Editing a nanobody against a Cellulomonas STAS domain protein

The target is a STAS domain-containing protein from Cellulomonas: MTTTLLDHRAAGCPPAEPLDAGDWLTATLRPTGALGREDAVRLADVLGPLSASASLVIVDLGAARIASRRVAAVLDDAGARLEHRGGGLICVNVDPDDRTHLTDAGGHAVVVDAPPSAGPDDLDDQD

The starting nanobody, numbered sequentially like the target: QVQLAESGGGLVQAGGSLRLSCAASGRDSRILRLGWFRQAPGKERDFVAGIFPANPGAYYADSVKGRFTITRDNYKNTLYLQMDSLKPEDTAVYYCKGIGLDLQDTEPSHVWGQGTLVTVSS

Predicted starting complex, target first:
């Protein structure tokens, strides 16, 4: 199982920068499938550098399930490291059954619900 | 896509206070981070203060800790920066910045306001 997308706008592979060194750097991960123990190793390998260089990490779980508590622990650990630096890790599109895995791991991988104005809200600027 | 508009800048004497506002408009982006940056003449843009709506707490540059307070009014969708004990070194154009994510987008949006000038006279 592999990560499908990374989004490094500003610095790709920069030296570690303080969180407040100009632009906020973001990274987005979109894993797929049932994430097991070996996926936890790959996630940790990706999240280590990202948590050192980005201030916000977004993990989109819309095409994934958490199939190992080790995956939740890896996400939680990265979130905690980011929070220590004044940043954060958020998970979006999390299956309702998987949310408890994230809160049980420590709650540092913060689950964010869908926006209150669902779907194509760009279309209702005026509505 | 989120649009941001700053207001509240002006001329104030050293030791004074100002409150900046950043009104967020436009629909459908989850706001993942909001904050303030500033750019003094001839200098790079510097982080001032920020929040993650999903996490508790606010984060401040060392140079403003204890003097500036960032808050958000979720009902008005407005970010505030209360600036107390202002110094001439705080003179800058202050920018609101947001990071949002639409449900349909594959990457977050980085949005800046147009800026509001704060001048602190000695």
């Amino acid at each position: 199982m592999t990560t499908t997308l990374l989004d490094h706008r500003a610095a790709g592979c920069p030296p570690a920068e303080p969180l407040d060194a100009g632009d906020w750097l973001t990274a987005t991960l979109r894993p797929t499938g049932a994430l097991g123990r070996e996926d936890a190793v790959r996630l940790a390998d990706v999240l280590g550098p990202l948590s050192a260089s980005a201030s916000l990490v977004i993990v989109d779980l819309g095409a994934a399930r958490i199939a190992s508590r080790r995956v939740a622990a890896v996400l939680d650990d990265a979130g905690a490291r980011l929070e220590h630096r004044g940043g954060g890790l958020i998970c979006v599109n999390v299956d309702p059954d998987d949310r408890t895995h994230l809160t049980d791991a420590g709650g540092h991988a913060v689950v964010v619900d869908a926006p209150p104005s669902a779907g194509p809200d760009d279309l209702d600027d005026q509505d | 896509q989120v649009q941001l508009a700053e207001s509240g800048g002006g001329l104030v004497q050293a030791g004074g206070s100002l409150r900046l506002s950043c009104a967020a408009s436009g629909r459908d982006s989850r706001i993942l981070r909001l904050g303030w940056f500033r750019q003094a003449p001839g200098k790079e843009r510097d982080f001032v203060a920020g929040i993650f709506p999903a996490n508790p707490g606010a984060y401040y540059a060392d140079s403003v800790k204890g003097r500036f307070t960032i808050t958000r009014d979720n009902y008005k969708n407005t970010l505030y920066l209360q600036m107390d004990s202002l110094k001439p070194e705080d003179t800058a154009v202050y920018y609101c910045k947001g990071i949002g994510l639409d449900l349909q987008d594959t990457e977050p949006s980085h949005v800046w306001g147009q800026g509001t000038l704060v001048t602190v006279s000695s």

Every structure and binding effect here is a prediction, and nothing has been measured.

1. What happens with G35Y and Y59E together? G35 in CDR1 only grazes target W24, while Y59 in CDR2 rests on target G86. Computed binding goes down. The variant cannot be placed reliably on the target, so its contacts offer no explanation, and either edit could be responsible.

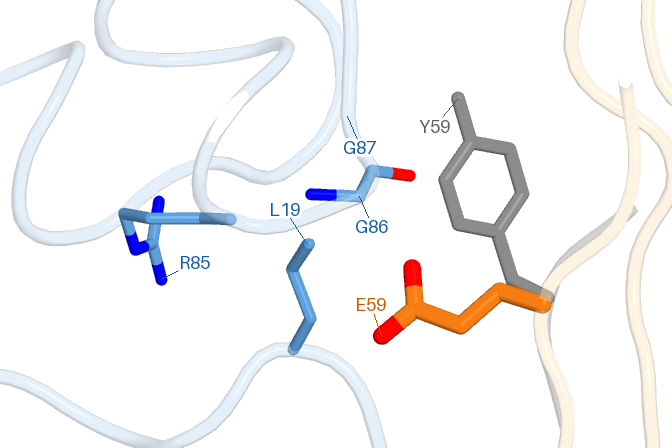
Y59E is laid onto the earlier pose near target R85, G86 and G87, with the old side chain gray, the new one orange and target residues blue. Throughout, dashed lines are the polar contacts of just the one model drawn; the discussion ignores those that don't recur across predictions.

2. How do N55R and L103M fare? N55 in CDR2 touches target V110, and L103 in CDR3 lies against target A114 and P115. Computed binding rises sharply, and this variant becomes the baseline. In a shifted pose, R55 keeps V110 and adds a salt bridge to target E83 and a hydrogen bond to the target's G87 backbone. M103 touches only P115. Arginine's reach and charge are a plausible cause, though the edits are not tested separately.

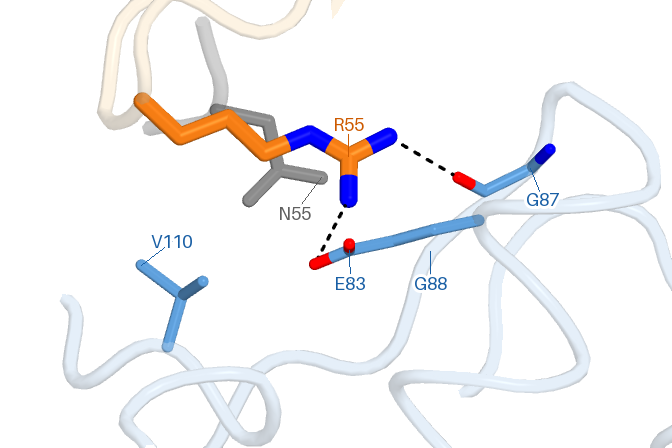
N55R is shown with target E83, G87, G88 and V110.

3. What about T106N in CDR3? The threonine only brushes target T28 and R30. Computed binding goes up, and N106 is carried forward. It makes a backbone hydrogen bond with target R30 and also bonds to target N93. These links may outweigh the salt bridge between binder R55 and target E83, which is lost as the pose shifts.

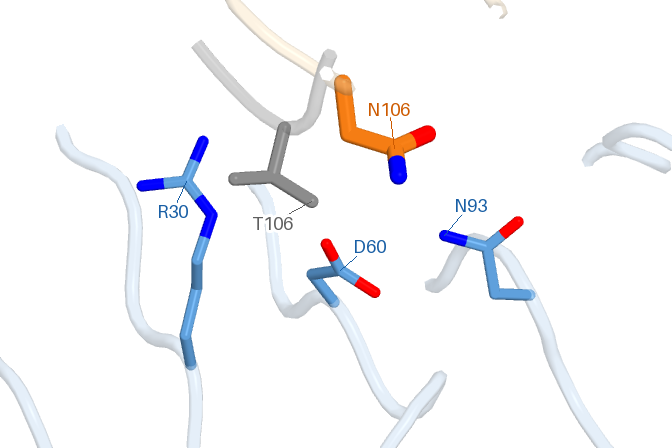
T106N is shown with target R30, D60 and N93.

4. What comes of pairing L32A with R55Y? L32 in CDR1 nestles against target I58, I90 and V112, while R55 meets target E83, V110 and the G87 backbone. The pair lowers computed binding. Y55 finds hydrogen bonds to the target backbone at L89 and H108, but A32 scarcely reaches target L56 and I90. Lost hydrophobic packing may be the cost, although the arginine's removal could also matter.

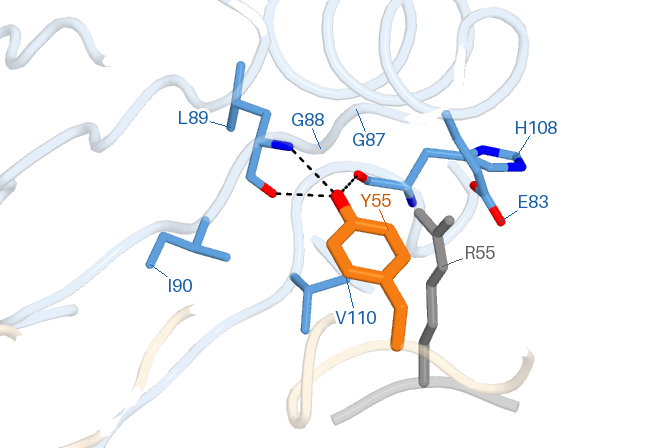
R55Y is shown with target E83, G88, L89, H108 and V110.

5. Does Y59F make a difference? The edit removes only the hydroxyl from the tyrosine resting on target G86. Computed binding falls steeply. F59 still touches G86, but the pose shifts and binder N106 loses its hydrogen bond to target N93. The hydroxyl may help seat the binder, though the local contacts do not explain so large a drop.

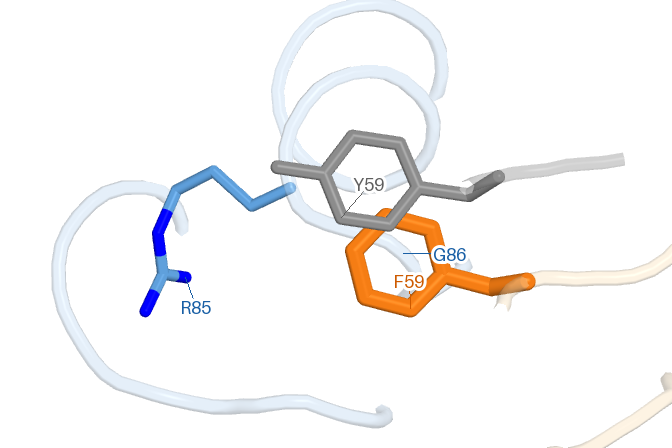
Y59F is shown beside target R85 and G86.

6. What do R30E and M103L do? Binder R30 in CDR1 lies along target V112, D113 and A114 and bonds to the D113 backbone, while M103 touches target P115. Computed binding goes down. E30 keeps only V112, and L103 touches A114. Glutamate may sit poorly beside the acidic D113, but its effect cannot be separated from the return to leucine.

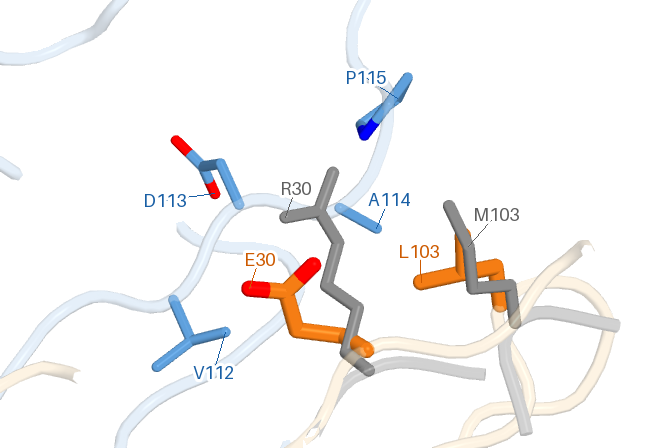
R30E and M103L are shown with target V112, D113, A114 and P115.

7. And R30Y alone? It replaces the same binder arginine along target V112 to A114. Computed binding holds about steady, so the baseline keeps R30. Y30 covers that stretch plus target P115 and bonds to the backbone at D113 and A114. This suggests that a long hydrogen bond donor can serve here without a positive charge.

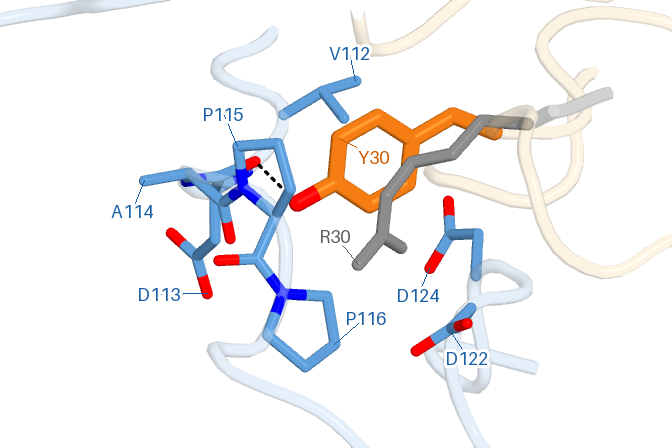
R30Y is shown along target V112, D113, A114 and P115.

8. How does a variant with A54S and E107N compare? A54 in CDR2 skims target V110, V111 and V112, and E107 in CDR3 forms a salt bridge with target R30. There is a large drop in computed binding. The pose shifts, S54 just grazes V110, and N107 makes a hydrogen bond in place of the salt bridge. Losing the charge pair is a likely cause, though the serine may contribute.

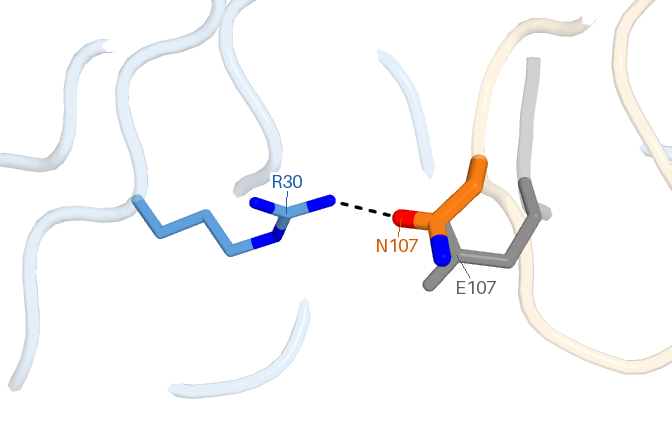
E107N is shown with target R30, with the old binder laid onto the new pose.

9. What follows from R55L? The baseline's arginine touches target E83 and V110 and bonds to the G87 backbone. Computed binding goes far down. In a shifted pose, L55 retains only V110, and binder F52 loses target I90. Leucine has no polar tip, which this partly acidic site appears to favor.

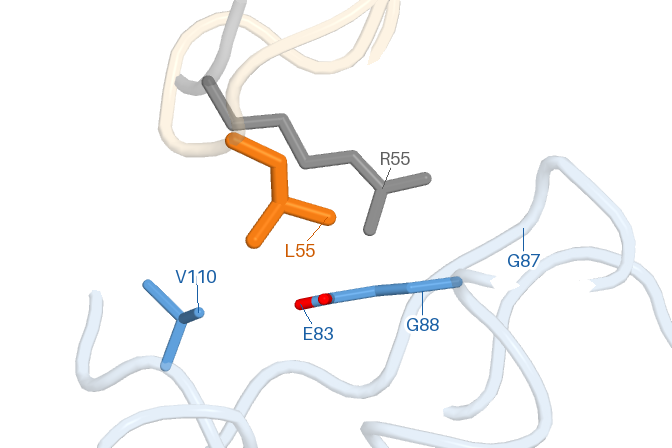
R55L is shown with target E83, G87, G88 and V110.

10. What does R33V do in CDR1? R33 lies against target W24 and hydrogen bonds to target S55 and the G86 backbone. Computed binding declines. V33 touches target W24 and L56, the pose shifts, and binder R55 loses its contacts with target E83 and G87. The new hydrophobic contact apparently does not repay these losses.

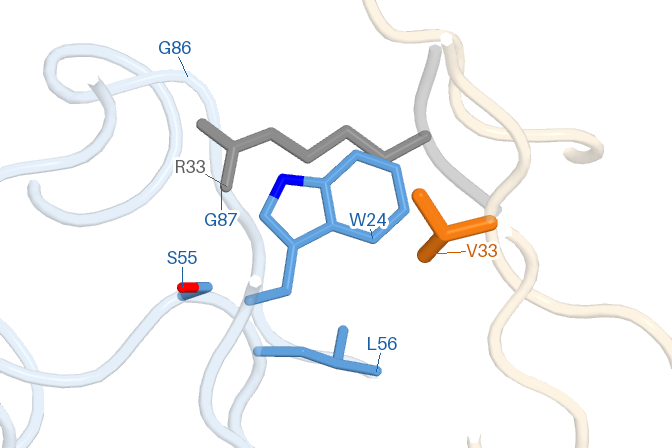
R33V is shown with target W24, S55, L56 and G86.

11. How about R33I, one carbon larger than valine? It replaces the same arginine beside target W24, S55 and G86. Again computed binding goes down. I33 also touches W24 and L56, and as the pose moves, binder R55 and N106 lose their hydrogen bonds with target G87 and R30, respectively. Both valine and isoleucine branch next to the backbone, a shape that may fit poorly here.

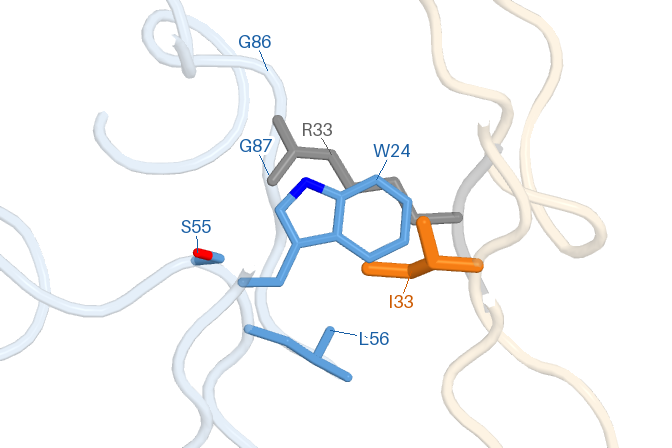
R33I is shown with target W24, S55, L56 and G86.

12. Where does A54V lead? The alanine makes only glancing contact with target V110 to V112. Computed binding ends up lower. V54 presses on V110 and V112, but the pose shifts, binder R55 loses V110, and binder N106 loses its bond to target N93. The branched side chain may gain its contacts by displacing others.

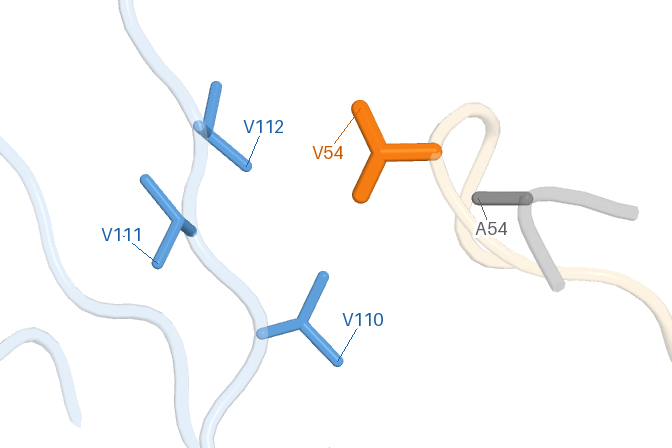
A54V is shown with target V110, V111 and V112.

13. What happens with R33L? The baseline still has arginine there, touching target W24 and bonding to S55 and the G86 backbone. Computed binding goes up, and L33 joins the baseline. It sits against target W24, S55 and G87 in a shifted pose. The arginine's hydrogen bonds thus look dispensable. Leucine branches farther from the backbone than valine or isoleucine, which may let it settle toward S55 and G87 rather than L56.

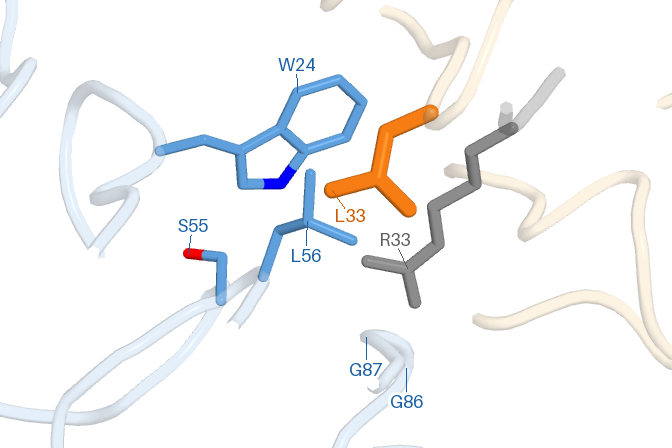
R33L is shown with target W24, S55, L56 and G87.

14. What is the effect of F52W in CDR2? The phenylalanine lies across target G87, G88, I90 and V110. Computed binding drops sharply. W52 gains target L56 but loses V110, while binder L33 loses target S55. The larger ring may crowd a site that phenylalanine already fills.

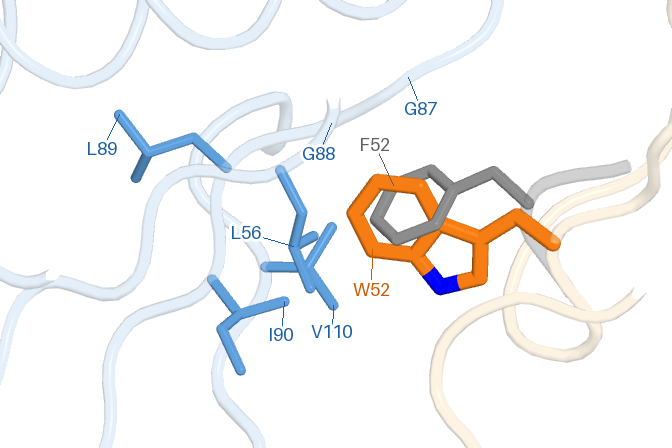
F52W is shown with target L56, G87, G88, I90 and V110.

15. How do A54P, I99V and S109Y fare together? A54 now rests on target V110. In CDR3, I99 touches target W24 and T26, and S109 has no lasting target contact. Computed binding rises, and all three edits are carried forward. P54 keeps V110, V99 keeps only W24, and Y109 finds no steady partner. Nearby, binder F52 gains target E83 and binder R55 gains target H108. Proline may stiffen CDR2 in a useful shape, but no single edit can take the credit.

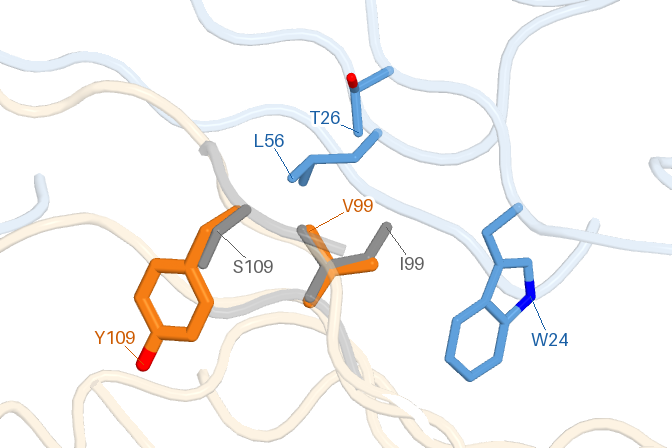
I99V and S109Y are shown with target W24, T26 and L56.

16. What about G35S with Y59D? G35 lightly touches target W24, and Y59 rests on target R85 and G86. Computed binding falls a long way. The binder adopts a different pose, with no steady contact from S35. D59 bonds to target H108 but sits near the like-charged target E83. Repulsion and the loss of tyrosine are plausible causes, though G35S may share the blame.

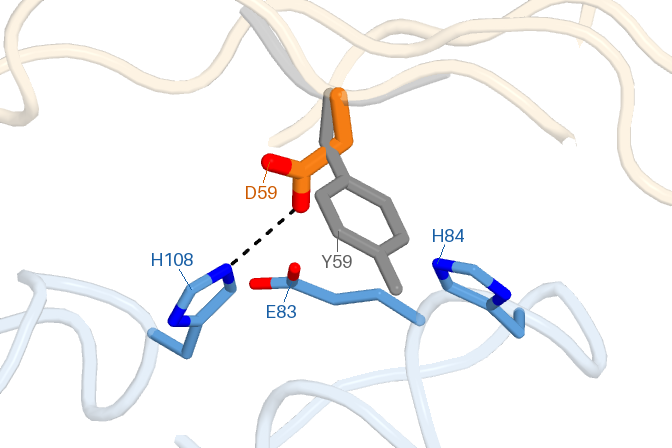
Y59D is shown with target E83, H84 and H108, with the old binder laid onto the new pose.

The best design is variant 15, which carries R33L, A54P, N55R, I99V, L103M, T106N and S109Y. Its computed binding is far above that of the starting nanobody, and its interface is predicted with confidence.

Its sequence is: QVQLAESGGGLVQAGGSLRLSCAASGRDSRILLLGWFRQAPGKERDFVAGIFPPRPGAYYADSVKGRFTITRDNYKNTLYLQMDSLKPEDTAVYYCKGVGLDMQDNEPYHVWGQGTLVTVSS

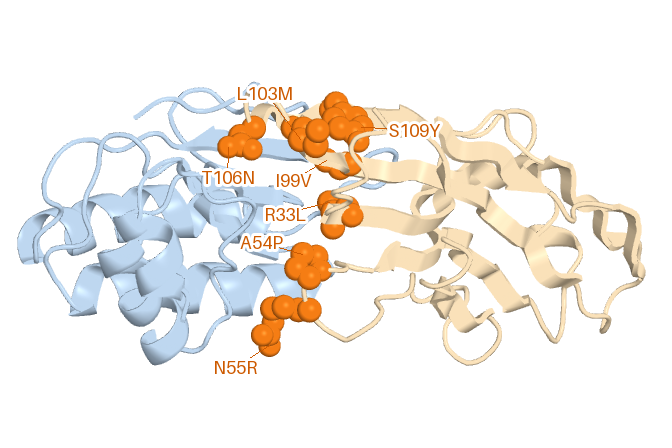
The final complex has the target in pale blue and the binder in pale orange, with side chains that differ from the start as orange spheres.

So what does this target want from a binder? The predictions favor a hydrophobic center. Binder L33, F37, F47 and V99 gather around target W24, while binder L32, F52 and L101 cover target I90. Shape matters here: leucine is preferred at binder position 33, and phenylalanine over tryptophan at 52.

Around that center, they favor matched polar side chains. Binder R55 pairs with target E83, binder N106 with target N93, and binder E107 with target R30. Binder K97 also forms a salt bridge with target D23, though no variant tests it. Tyrosine is favored at binder position 59, against target R85 and G86, while binder position 30 accepts arginine or tyrosine.

The predictions argue against valine or isoleucine at binder position 33, valine at 54, leucine at 55 and even phenylalanine at 59. With less certainty, because these edits come in pairs, they also discourage acidic residues at binder positions 30 and 59, shrinking L32, enlarging G35 and removing the charge of E107.